A methionine on a helix of the target, a DUF3828 domain-containing protein from Rhizobium, lies where the first and third helices of a 73-residue minibinder come together.

Target sequence: MYYLRFAYVAASLLGFAAAASANEPLDPVKAVMEVAVKGKGEYFDPNSLMALYSLAFTRDMVAAMLKTKEKDGEMLLDYDPVIGGQDNCQLKNVTYKQGQQKGKKVTVRVEFSAMGCFGDKSVRRVDFDLVQEGYAVPTQWYFVDDIRHVEKDGKTTMSLRQQLKEMAAN

Starting binder: MKKDELDPENQRMQEYLDLLLGILREELGWSDEDIAEIKADFEKFIEENGPFTPEQRAELFEQMLKEFFEANE

This is the structural model for those sequences.
């Protein structure tokens, strides 16, 4: 029987009290895309998981990491789990289109080209599905609930949440 | 006092606790007795030391993940 030891909080008290403001649907999407655009940082480090992703997404990610013994979420797939591809160029012409909010859900479409250094001008499309999570009004906290690669006609070719669930199930 | 219920950031830390405990139960087969004991310990810790800043929550979550990986090797 395993026992989870709770790490002491002393190191975590080095921070200062800074309240996060209620965000807009584009805010977490742009934060995730900044990693891909600048080519540095991590998509799924613990801070990002808590700040940018829904509880359901984070659960699926952590379960997949535990089942595969892979602690780096970027290494769970053979391609970039956010923008697709393996040897991407610097992203060009990044655009964001926020869809209609339906209840607590809204989708943001991101389009970009990623293979321009190879002379390939094709456009990739990624849908970020956002969900509101919060307890108090006026808090409207949008979090990334899924990342989907989509074709021009809107057909989903990859859902990151689905991939994580399949990995956790073996 | 129910200060934790009025502070959404402490409630969110409890949601991350429940997330991890759910994985232990559903994926790793831990007993309900062990889960309840861990949950009570964490809830007491949060009540006594919260509310947490976003940075403190990230550090706590990172530590919990490290312990989960170590305990299940």

That methionine is target M50, and it meets binder Y16, R57 and F61. Binder helix 1 runs past target Y135, L55 and R59, while helix 3 covers target P46, V62, L66 and part of the N-terminal loop. All structures here, and all verdicts on whether binding rises, falls or holds, come from computation rather than measurement. Each round mutates the working design, the best binder so far.

## Round 1: F61S

With F61S, the binder's predicted hold on the target is essentially unchanged. In helix 3, F61 lies against target P46, L49, M50 and T58. Serine keeps P46 and M50 and hydrogen-bonds to the backbone of target N47. Binder Y16 and R57 lose some packing, but polar contacts appear, including a salt bridge from binder E27 to target R59. These may offset the missing ring. F61 stays.

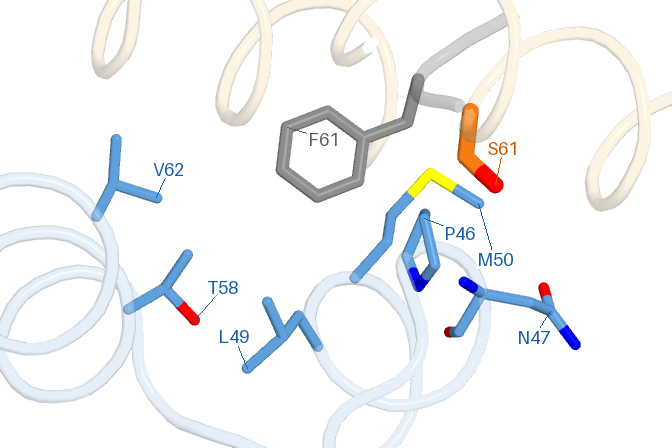
F61S beside target P46, N47, L49, M50 and T58, with the old side chain gray, the new one orange and target residues blue. In every panel, a dashed line is a polar contact in that particular model; some don't hold up in repeat predictions, and the text doesn't count them.

## Round 2: P8E/D41E

P8E/D41E pushes predicted binding sharply downward. Binder P8, in helix 1, rests on target Y135, while D41 in helix 2 only grazes target Y3. The variant cannot be placed reliably on the target, so its contacts offer no explanation, and neither mutation can be blamed alone. Both are dropped.

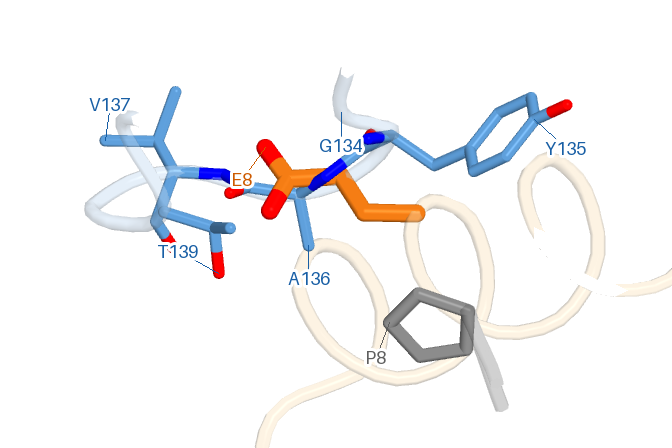
P8E near target G134, Y135 and A136, with the variant laid onto the earlier design's pose.

## Round 3: M64L

M64L counts as a loss for predicted binding. Binder M64, in helix 3, contacts F6 in the target's N-terminal loop, and with leucine the model finds no dependable pose. A flexible, unbranched methionine may fit against that ring in a way that leucine cannot. M64 is retained.

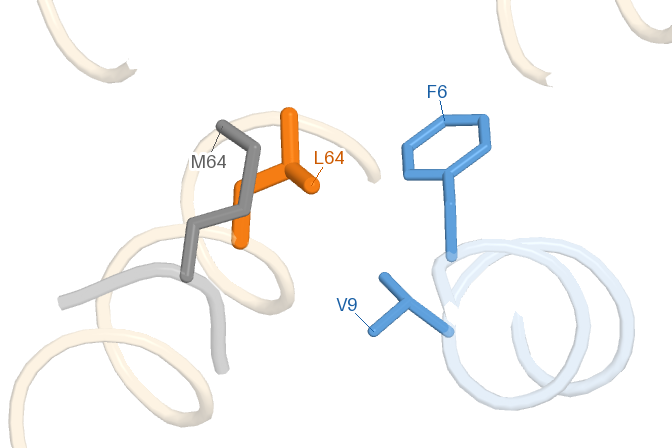
M64L next to target F6 and V9.

## Round 4: F68L

If F68L is made, the binder is expected to bind better. Near the end of helix 3, F68 touches target L4 and L66, whereas leucine touches only L66. Binder N72 now also settles against L66 and hydrogen-bonds to its backbone, although binder Y16 loses target T58 and binder L60 loses target V9. The smaller side chain plausibly lets the helix end seat more closely. F68L enters the working design.

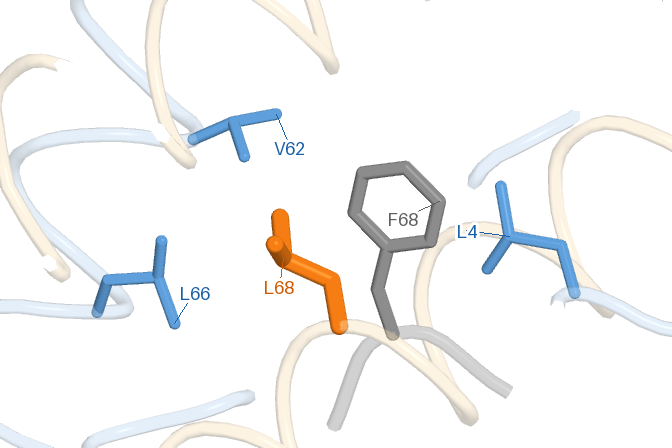
F68L among target L4, V62 and L66.

## Round 5: F61Y

Judged against the working design, the F61Y variant has a looser predicted hold. Of phenylalanine's partners, target P46, L49, M50 and T58, tyrosine keeps only M50. The binder shifts, and its R57 and A71 lose target M50 and Y2, respectively. Since serine is tolerated here, polarity alone is an unlikely cause; the pocket more probably lacks room for a hydroxyl on the ring's tip. The mutation is discarded.

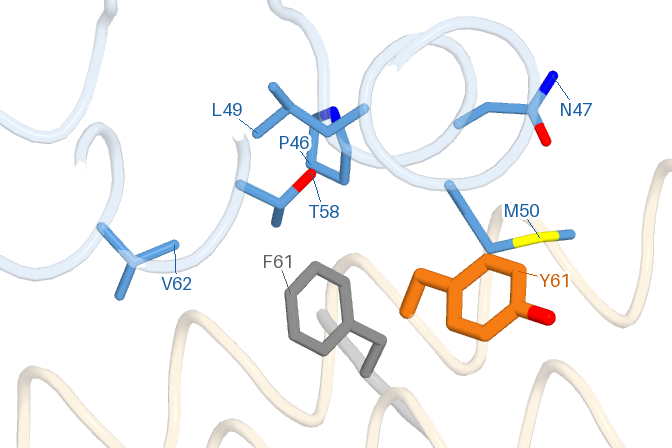
F61Y with target P46, L49, M50 and T58.

## Round 6: L65Q

Relative to the working design, L65Q greatly weakens the predicted association. Binder L65, in helix 3, sits against target P46 and V62, and the glutamine variant has no trustworthy pose. Burying an amide against these nonpolar side chains would probably cost it hydrogen bonds to water with little in return. L65 remains.

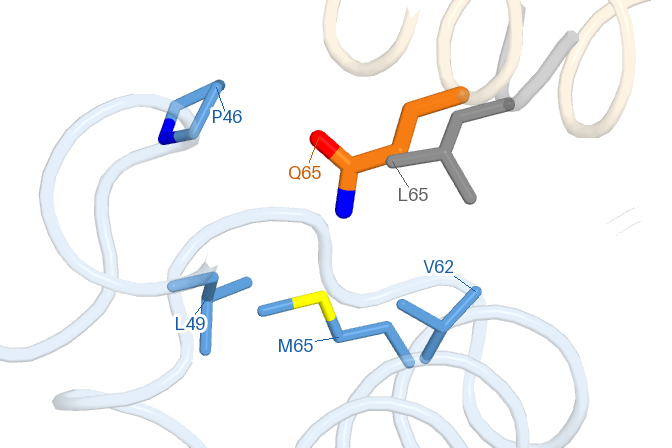
L65Q facing target P46, L49, V62 and M65.

## Round 7: D34W

With D34W, the modelled hold stays about the same. Binder D34, in helix 2, only brushes target M1. Tryptophan finds no lasting partner, and binder F45 loses contact with target F6. A large hydrophobic group seems to add nothing this far toward the rim, and it is not adopted.

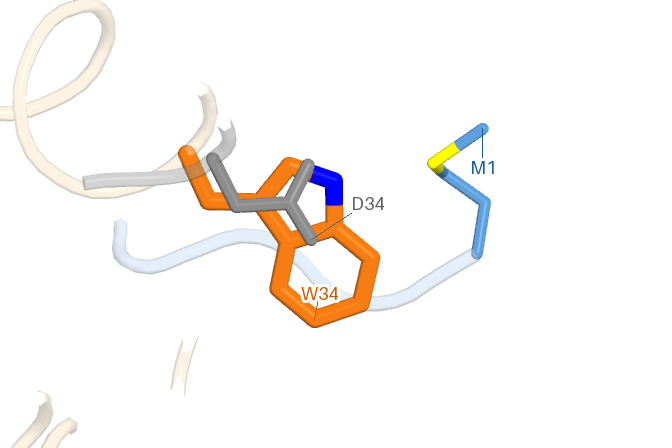
D34W near target M1.

## Round 8: I23L

I23L moves predicted binding upward. In the working design, I23 of helix 1 contacts target R59 and V62. Leucine keeps both and also reaches target A63 and L66. Its branch lies one carbon farther from the backbone, which probably helps it spread over this largely nonpolar helix face, and it generally suits helices better than isoleucine. I23L is carried forward.

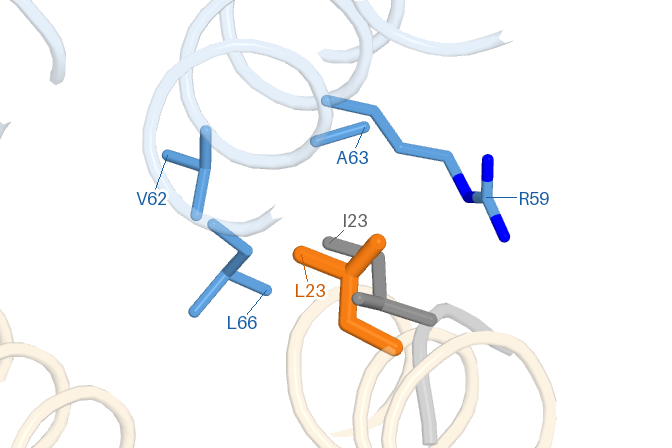
I23L against target R59, V62, A63 and L66.

## Round 9: P8H

P8H amounts to a large loss for predicted binding. Binder P8 at this stage touches target A136, whereas histidine lies on target W141 and F143. The binder changes pose, and its L23 loses target R59. In this sequence background, the new aromatic contacts may come at the expense of seating farther along helix 1. Proline stays.

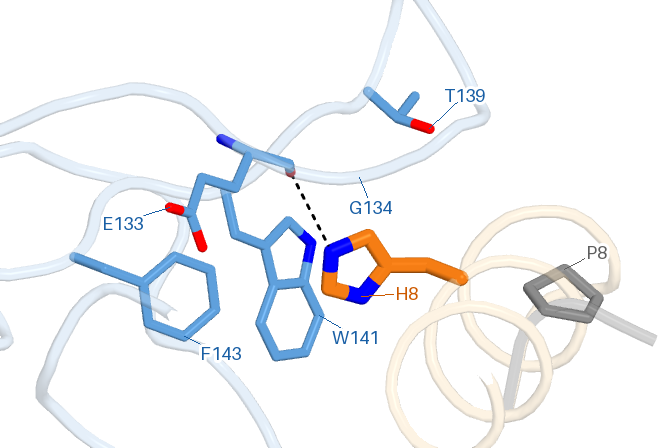
P8H near target W141 and F143, with the old binder laid onto the new pose.

## Round 10: R12L/Q56L

If R12L/Q56L is introduced, the binder is predicted to bind far worse. In helix 1, R12 lies along target L55 and F143 and forms a salt bridge with target E133. Leucine gives these up and touches target Y135 instead. In helix 3, L56 packs against target L13, which glutamine only skims. Binder Y16 also loses its hydrogen bond to the target M50 backbone, and binder L23 loses target R59. Removing the arginine is the likelier cause, but neither mutation is tested alone. Both are rejected.

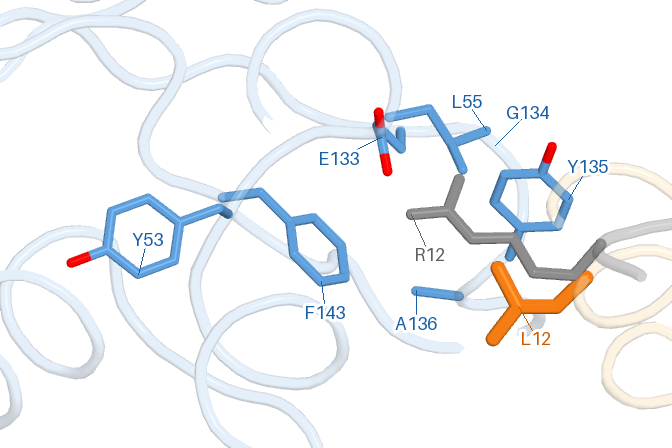
R12L among target L55, E133, Y135 and F143.

## Round 11: L60I

Compared with the working design, the L60I variant's computed hold is neither firmer nor looser. Binder L60, in helix 3, has only glancing contact with target F6 and A10, and isoleucine has none that persists. A backbone hydrogen bond appears between binder N72 and target K69, without evident benefit. Side-chain shape seems to matter little here, and L60 is kept.

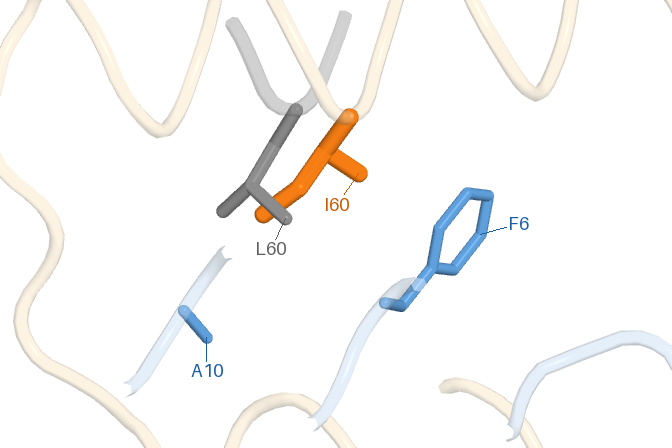
L60I near target F6 and A10.

## Round 12: S31P/A58V

Relative to the working design, S31P/A58V strengthens the predicted association. Binder position 31, in the loop after helix 1, makes no stable target contact as either residue. In helix 3, A58 touches target N47, and the larger valine adds target M50, which binder R57 relinquishes. Binder N72 gains a backbone hydrogen bond to target K69. Valine may fill space beside M50 and proline may stiffen the loop, but their contributions cannot be separated. Both join the working design.

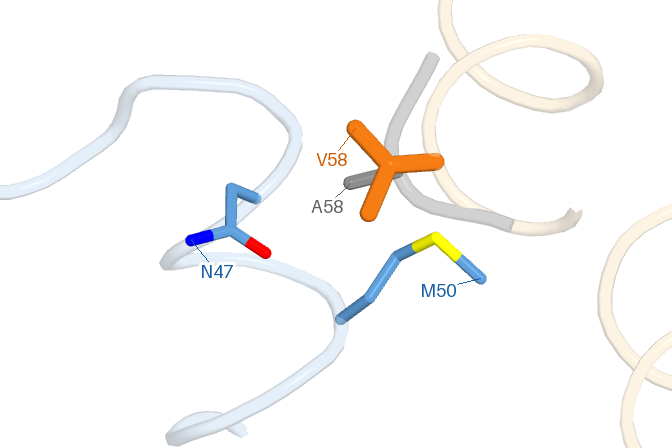
A58V beside target N47 and M50.

## Round 13: E59S

With E59S, the predicted hold is much as before. Binder E59, in helix 3, has no consistent target partner, and serine scarcely reaches target V9. The charge here appears to contribute little, and the working design is left as it is.

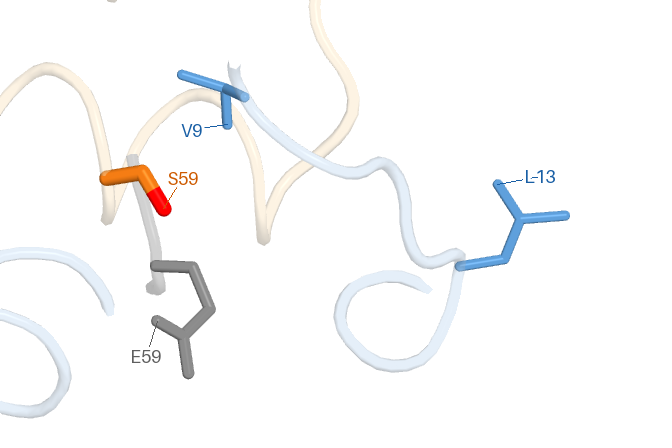
E59S near target V9 and L13.

## Round 14: P8H

On the current working design, P8H moves predicted binding in neither direction. Binder P8 now has no regular target contact, while histidine rests on target Y135 and the pose shifts. Round 9 tests the same mutation without S31P/A58V, so its effect appears to depend on the rest of the binder, though the contacts do not establish why. It is not retained.

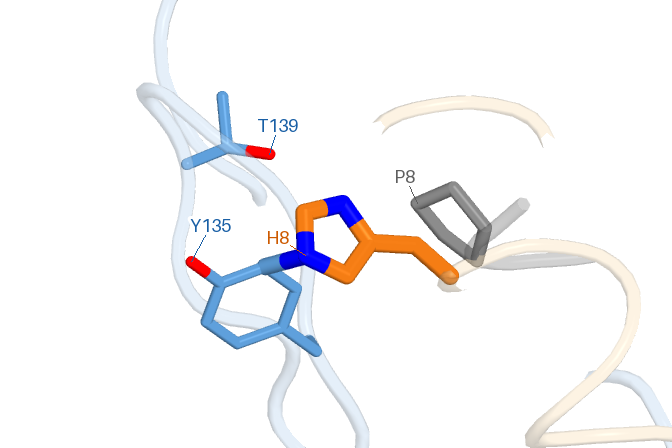
P8H with target Y135 and T139.

## Round 15: P8H/Q11G

P8H/Q11G is neutral for predicted binding. In helix 1, H8 only skirts target Y135 and V137, where proline has no steady partner, and glycine gives up most of Q11's packing against Y135. Binder E27 picks up target A63. The contact between Q11 and Y135 thus seems dispensable in this combination. Neither mutation is kept.

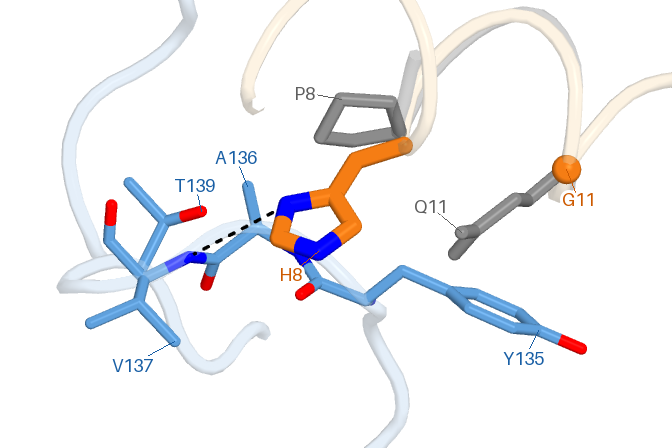
P8H/Q11G near target Y135, A136 and V137.

## What the target favors

The best design overall carries I23L/S31P/A58V/F68L. It is predicted to bind far better than the starting binder, with a confidently modelled interface.

Final binder: MKKDELDPENQRMQEYLDLLLGLLREELGWPDEDIAEIKADFEKFIEENGPFTPEQRVELFEQMLKELFEANE

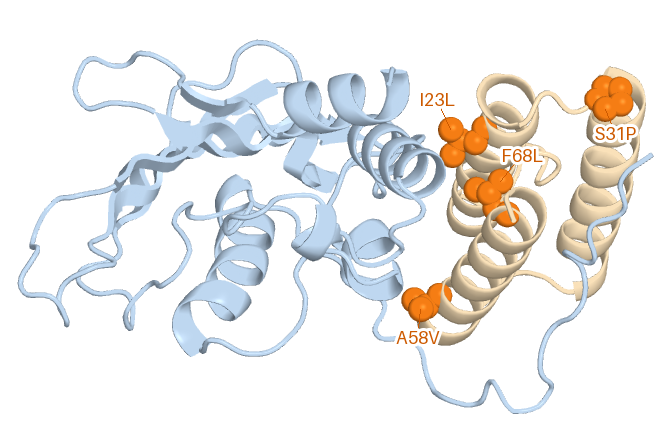
The final complex, with the target pale blue, the binder pale orange and side chains that differ from the start as orange spheres.

The predictions favor a well-fitted nonpolar core on the target's helices. Leucine suits binder position 23, over target R59, V62, A63 and L66; position 65, against target P46 and V62; and position 68, where it leaves room for binder N72 at target L66. Methionine is preferred to leucine at binder position 64, against target F6. Near target M50, binder position 61 accepts phenylalanine or serine, and V58 is favored in combination with P31.

Polar contacts border this core in the model. Binder R12 pairs with target E133, binder E26 with target R59, and binder Y16 with the target M50 backbone. Of these binder residues only R12 is mutated, and only in a pair, so the case for keeping them is mainly structural.

The predictions argue against glutamine at binder position 65, tyrosine at 61, and the pairs R12L/Q56L and P8E/D41E. Histidine at position 8 is neutral at best, and the substitutions tried at peripheral positions 34, 59 and 60 bring no computed gain.